# Nanobody design against a Sebaldella Pleckstrin homology domain-containing protein

Target: MKETIVARIRGLKESNPELFKDKVEFLMVEDEELLRTYQTSKEIIILTTKRIIFVEILGMTGKTQEYRSISYSRINSFSVETAGTFDFESKVRLWIFDSGVYELEFAKNTDIKPLLRIIGRNSL

Starting nanobody, numbered sequentially: QVQLVESGGGLVQAGGSLRLSCAASGSITNIFAMGWYRQAPGKERELVAAILDDGRTLYADSVKGRFTISRDNAKNTVYLQMNSLKPEDTAVYYCNFVLLSREPGVEIFRIYWGKGTPVTVSS

Co-folded model of the target and the binder:
């Protein structure tokens, strides 16, 4: 069975979640808190207490953004592929029910353990 | 495709008022939120006010009691009434519209931004 790749993001590094509080406030629900963010120059991954949000800047002008909101309960499974330890480049795959696969590749020395713990804790 | 046009900015003395408008054109369905943001020179863009599809409003602490967001659903237009303006309100003001669509397992929020309208508050 083929698994459709919905997104492939490379070069992710952790960023400061405080920089995004105002940007996401409009879609936050009761008791939802911003936990961790990872980003590239054009993509952002936001982990909250309830969901993972993938943000992409669209179009040549940058005037359009797309936020893809996925509840942790929709993550069927995930895998982690590393070149040794988590201190090196790592690849995380998320299998999302009815959607497809998100491939996330993290730059060297990016600590992905918090991301893995958040996903593992909330997808059970 | 959605296009946003802001209007109503300009130069005003401290203590004065301005009303910003932002009208959306194109195919507009499932509006989740409309908002106003501002960016002063050398600062990050910050939320000023938002109005959600259920009618809830959000305001930055710095503008509460002075600014009021409202919408006209028939015209796909959002407004920002800015009263008791201060020099620190000087910025470029941007509107946005957030449209929601749903795919299996995914909620998709598309955010469209206007070009911005400058507001200068002189002392």

All structures and effects on binding described here are computed, not measured.

## 1. T29F, F32Y, V106I

In the nanobody's CDR1, T29 makes no steady contact and F32 packs against target F26 and L27. CDR3's V106 touches target R68 and I70. How do these mutations fare?

Prediction: The calculation disfavors them. F29 finds no partner, Y32 only grazes F26 and L27, and I106 trades R68 for target S99. Looser CDR1 packing may contribute.

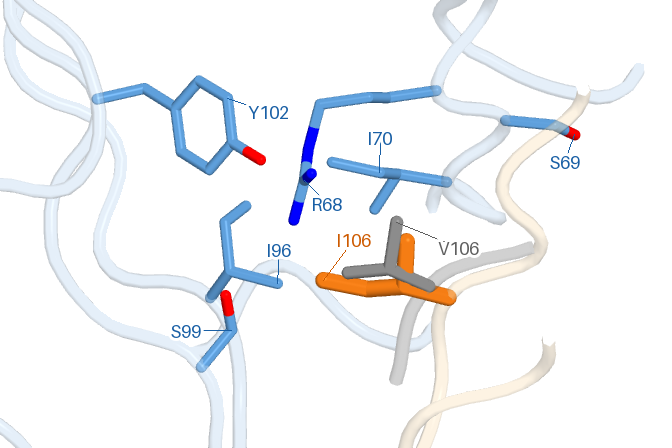
V106I near target R68, I70 and S99, with the old side chain gray, the new one orange and target residues blue. These views use one predicted model apiece and draw its polar contacts as dashes; only those that persist from model to model count as bonds in the text.

## 2. L52I, F109G, R110K

CDR2's L52 touches target F26. In CDR3, F109 packs against target L27, Y67 and S69, and R110 salt-bridges target E66. What follows?

Prediction: The variant is strongly disfavored, with no reliable pose. The other mutations are conservative, so losing the F109 ring is the likeliest cause.

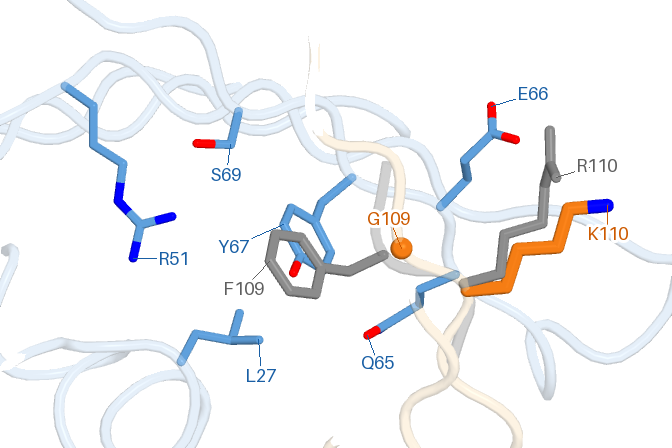
F109G and R110K with target L27, E66 and Y67.

## 3. V106W, R110K, I111V

V106 touches target R68 and I70, R110 pairs with target E66, and CDR3's I111 packs against target F26 and Y67. How does this set compare?

Prediction: It is favored and becomes the incumbent. W106 spreads across target F54, R68, S69, I70, I96 and Y102 and hydrogen-bonds to S99. K110 keeps the salt bridge, V111 gives up F26, and binder E107 gains a salt bridge with target R51. The indole's broad, largely nonpolar footprint probably drives the gain, though it is not tested alone.

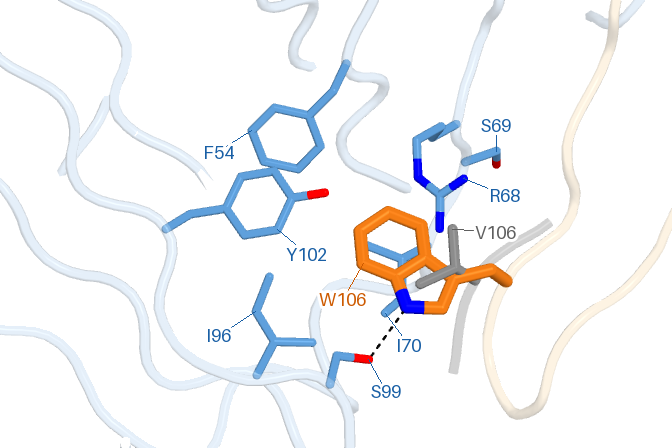
V106W among target F54, I70, I96, S99 and Y102.

## 4. V98E, I108V, F109Y

In CDR3, V98 touches target F26, I108 lies against E66 and R68, and F109 contacts F26, L27 and Y67. What is the effect?

Prediction: The calculation strongly disfavors the variant and finds no dependable pose. Burying a glutamate against F26 is plausibly costly.

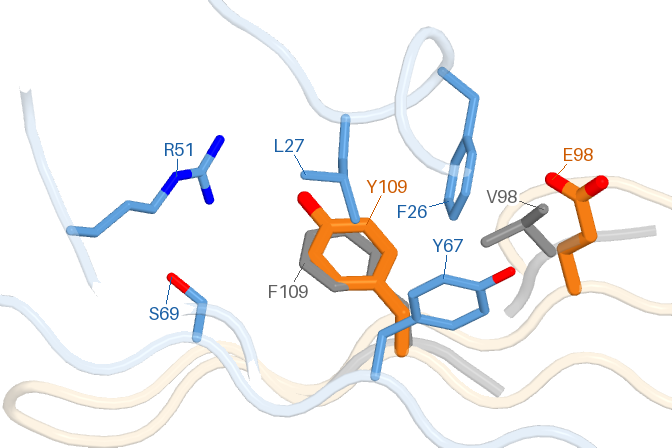
F109Y and V98E near target F26, L27 and Y67.

## 5. L58R, V98P, G105N

CDR2's L58 rests on target E25 and V98 on target F26, while CDR3's G105 grazes target S69, I70 and R74. What happens?

Prediction: These mutations are disfavored, although R58 salt-bridges E25, P98 retains F26, and N105 hydrogen-bonds to target R74, F97 and S99. Binder F32 loses target L27, and proline may distort the strand entering CDR3.

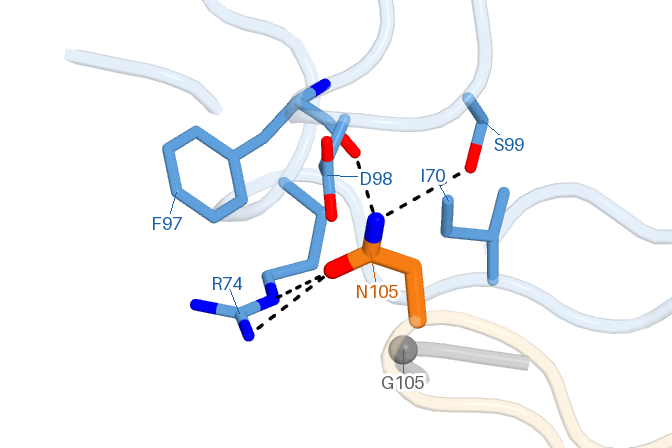
G105N beside target R74, F97 and S99.

## 6. G105A, F109Y, Y112M

G105 has little contact, F109 sits against target F26, L27 and Y67, and CDR3's Y112 packs on target T64. How does the variant rank?

Prediction: It is disfavored. A105 reaches target R74 and F97, but Y109 trades F26 for S69 and M112 loses T64. Reduced aromatic packing may be responsible.

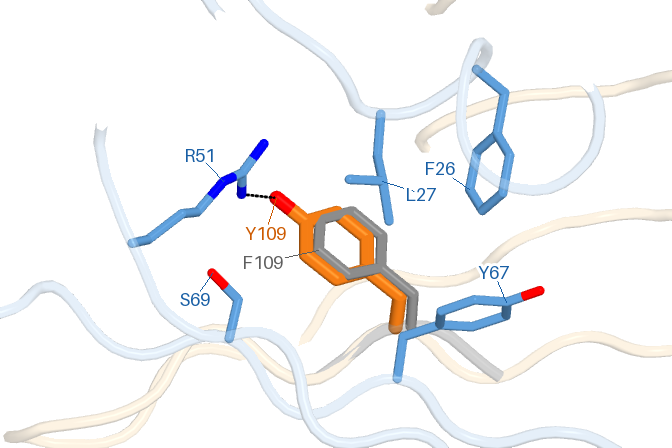
F109Y with target F26, L27, Y67 and S69.

## 7. L58V, K110W, Y112P

L58 touches target E25, K110 salt-bridges target E66, and Y112 touches target T64. What does replacing them do?

Prediction: No credible pose emerges, and the variant is strongly disfavored. Tryptophan removes a charge pair, and proline could disrupt CDR3's backbone pairing with the target strand.

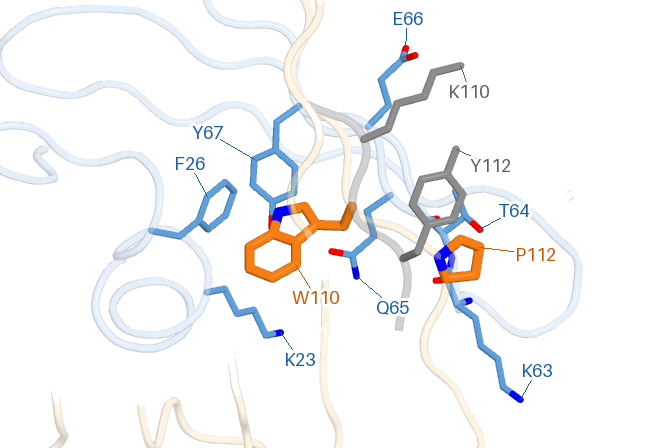
K110W and Y112P near target T64 and E66, overlaid on the incumbent's pose.

## 8. L52N, E107T, I108W

L52 now only brushes target F26, CDR3's E107 pairs with target R51, and I108 contacts target E66 and R68. What is the result?

Prediction: The calculation strongly disfavors this set, leaving its pose uncertain. Threonine cannot form the salt bridge, and tryptophan may crowd the strand.

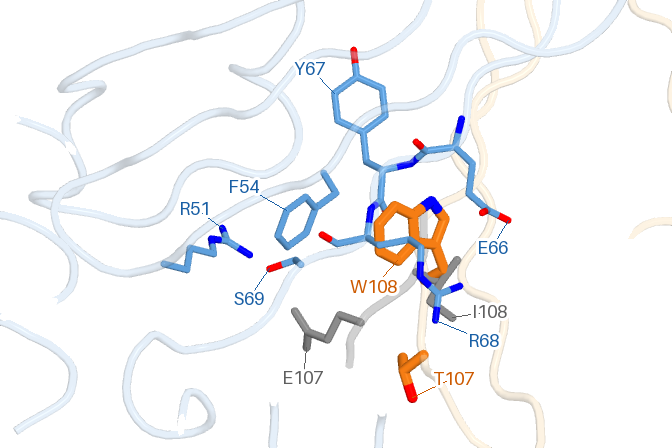
I108W and E107T near target R51, E66 and R68, overlaid on the incumbent's pose.

## 9. L52M, E103R, P104F

L52 grazes target F26. In CDR3, E103 salt-bridges target R68, and P104 skims target R74 and D98. How do the replacements compare?

Prediction: They are disfavored. M52 packs against F26 and the F104 backbone hydrogen-bonds to R74, but R103 has no steady partner and K110's salt bridge disappears. Reversing the charge near R68 probably hurts.

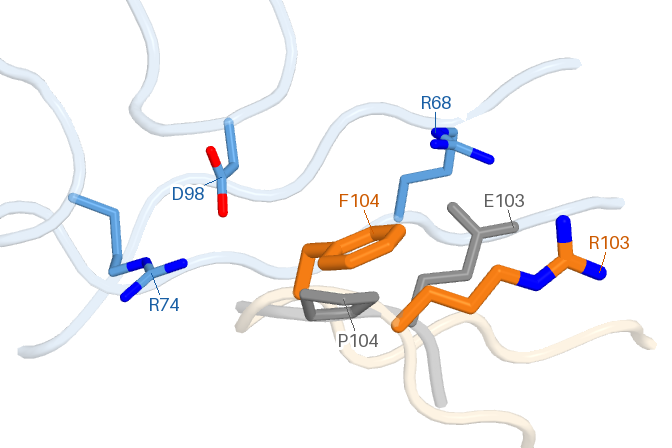
P104F and E103R with target R68, R74 and D98.

## 10. P104A, V111Q, Y112V

P104 makes little contact, V111 packs against target Y67 while bonding to the Q65 backbone, and Y112 touches target T64. What is expected?

Prediction: This variant is strongly disfavored. A104 engages R74 and D98, but Q111 keeps only the backbone bond, V112 loses T64, and E103's salt bridge breaks. Polar glutamine seems ill suited to covering Y67.

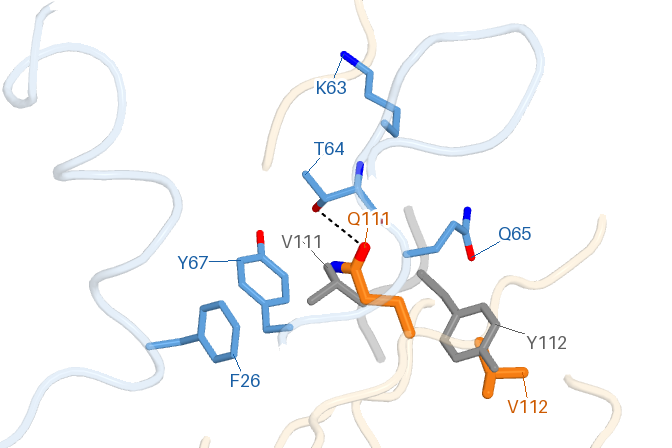
V111Q and Y112V with target T64, Q65 and Y67.

## 11. F32Y, L52I, W106I

F32 packs against target F26 and L27, L52 brushes F26, and W106 spans the patch around target I70. Where does this variant stand?

Prediction: The calculation disfavors it. Y32 adds a hydrogen bond to the F26 backbone and I52 packs against F26, but I106 retains only I70. The shrunken footprint likely outweighs those additions.

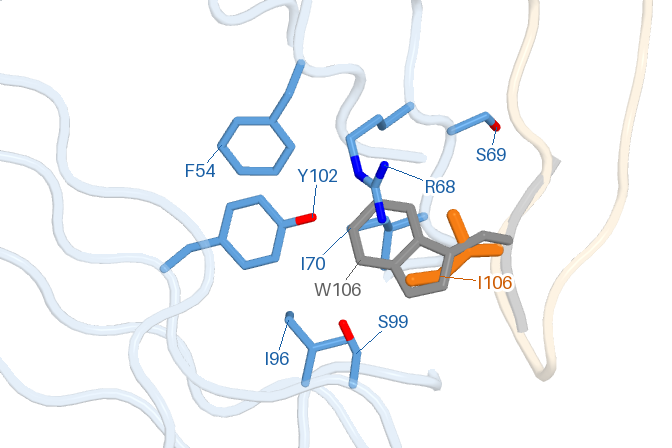
W106I among target F54, I70, I96 and Y102.

## 12. V98Y, G105L, I108V

V98 touches target F26, G105 lies loosely by target R74, and I108 contacts target E66 and R68. What changes?

Prediction: The variant is neither favored nor disfavored, so the incumbent stays. Y98 covers F26 and L27, L105 reaches target R74 and F97, and V108 keeps its partners. Binder F32 and F109 lose F26, suggesting that packing is merely redistributed.

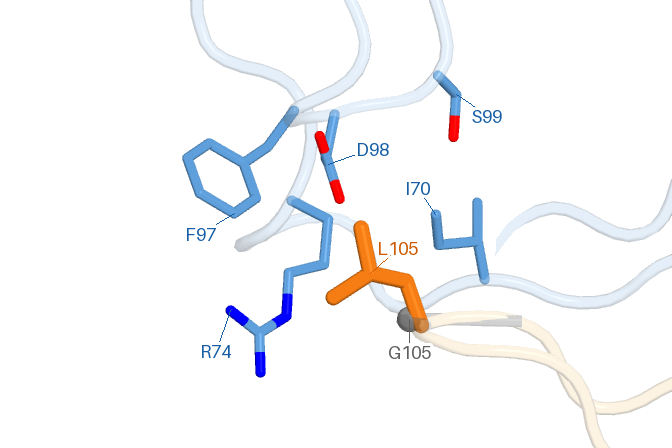
G105L beside target R74 and F97.

## 13. L52I, D53N, Y112W

L52 brushes target F26, CDR2's D53 has no steady partner, and Y112 touches target T64. How does this combination fare?

Prediction: Favored by the calculation, it becomes the incumbent. I52 packs against F26, and binder R56 gains a hydrogen bond to the target M28 backbone. N53 remains unpaired and W112 only grazes target K63 and T64. A better-seated CDR2 may explain the gain, but no mutation is isolated.

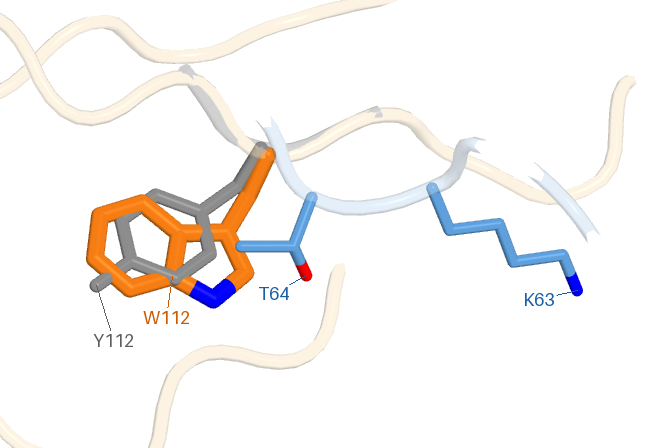
Y112W near target K63 and T64.

## 14. R56K, L58K, V111I

CDR2's R56 bonds to the target M28 backbone, L58 rests on target E25, and V111 contacts target Q65 and Y67. What follows?

Prediction: The set is disfavored. K58 salt-bridges E25 and I111 reaches target F26, but K56 loses M28 and binder A33 loses F26. Lysine may lack the reach that arginine offers at 56.

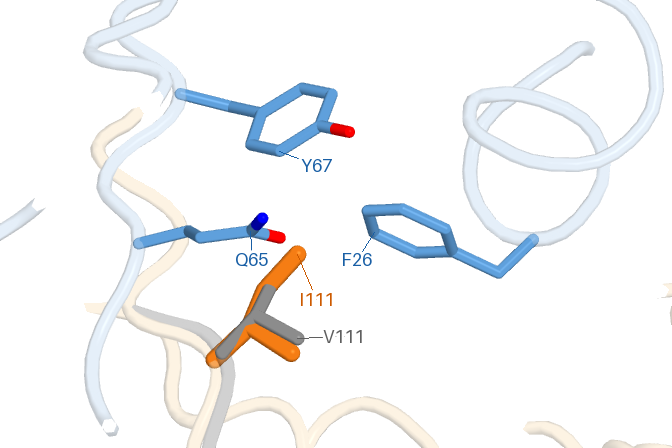
V111I with target F26, Q65 and Y67.

## 15. A33G, E107D, I108L

CDR1's A33 touches target F26, E107 salt-bridges target R51, and I108 contacts target E66 and R68. What do these mutations do?

Prediction: The calculation strongly disfavors them. G33 loses F26, D107 loses R51, and L108 loses R68, while E103's salt bridge and some W106 packing also go. Aspartate is probably too short, and leucine suits a strand less well than branched isoleucine.

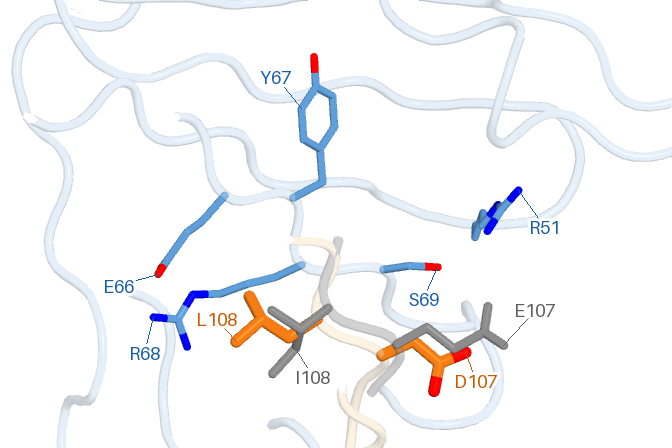
E107D and I108L with target R51, E66 and R68.

## 16. F32Y, L58M, W112V

F32 packs against target F26 and L27, L58 touches target E25, and W112 grazes target K63 and T64. What is the outcome?

Prediction: The variant is strongly disfavored. Y32 and M58 keep their partners, with Y32 adding a hydrogen bond. V112 has no steady contact, and framework L47 loses its bond to target D22. These changes do not readily explain so large a drop.

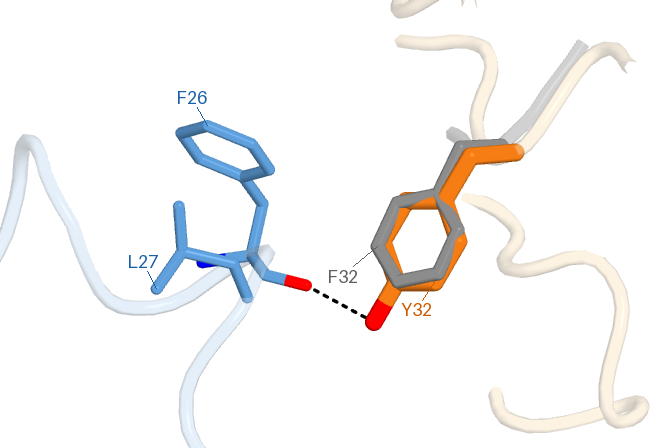
F32Y beside target F26 and L27.

## 17. R56S, L58F, F109Y

R56 bonds to target M28, L58 touches target E25, and F109 contacts target F26, L27 and Y67. How does this set rank?

Prediction: It is strongly disfavored. F58 and Y109 preserve their contacts, but S56 loses M28 and binder E107 loses target R51. The missing polar links may contribute, as might a hydroxyl in nonpolar surroundings at 109.

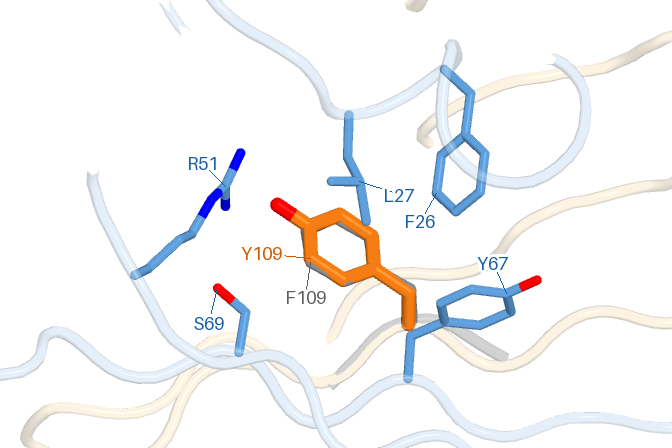
F109Y with target F26, L27, R51 and Y67.

## 18. W106V, F109G, W112Y

W106 covers the patch around target I70, F109 packs against target F26, L27 and Y67, and W112 skims target T64. What happens?

Prediction: The calculation strongly disfavors the variant and yields no reliable pose. Removing the rings at 106 and 109 probably strips CDR3 of its main anchors.

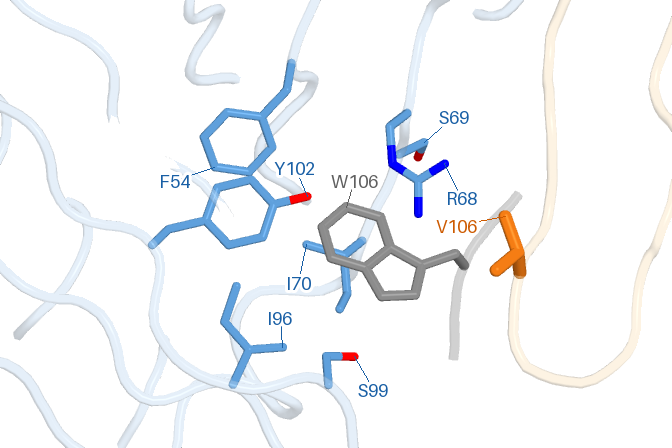
W106V near target F54, I70 and Y102, overlaid on the incumbent's pose.

## What the target wants

Variant 13 is the best overall, carrying L52I, D53N, V106W, R110K, I111V and Y112W. It is strongly favored over the start, with a moderately confident predicted interface.

Final sequence: QVQLVESGGGLVQAGGSLRLSCAASGSITNIFAMGWYRQAPGKERELVAAIINDGRTLYADSVKGRFTISRDNAKNTVYLQMNSLKPEDTAVYYCNFVLLSREPGWEIFKVWWGKGTPVTVSS

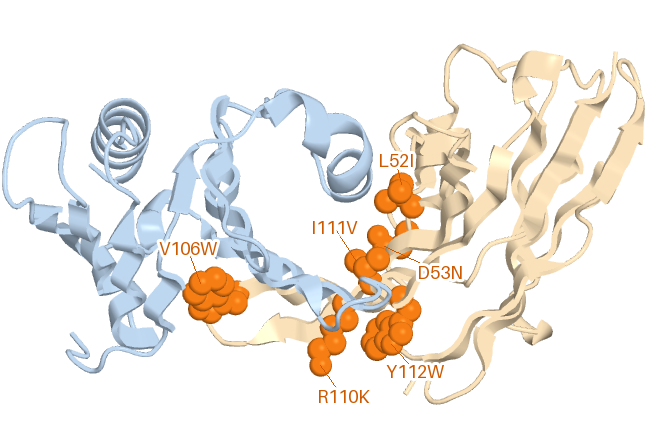
The final complex, target pale blue and binder pale orange, with mutated side chains as orange spheres.

The predictions favor a CDR3 that pairs with the target backbone from K63 to S69 through binder positions 107, 109, 111 and 113. Its apparent anchors are tryptophan at 106, against target F54, I70, I96 and Y102, and phenylalanine at 109, against target F26, L27 and Y67. Binder F32, A33, I52 and V98 add nonpolar packing around F26.

They also favor glutamates at 103 and 107 facing target R68 and R51, lysine or arginine at 110 near target E66, and arginine at 56 reaching target M28. Branched nonpolar residues suit 108 and 111, and an aromatic suits 112.

Since mutations always come in groups, the warnings are inferences. The predictions argue against shrinking either anchor, shortening or reversing the glutamates, putting proline in the CDR3 strands, and using tyrosine at 32 or 109. Extra contacts at 58, 104 or 105 never accompany a predicted improvement.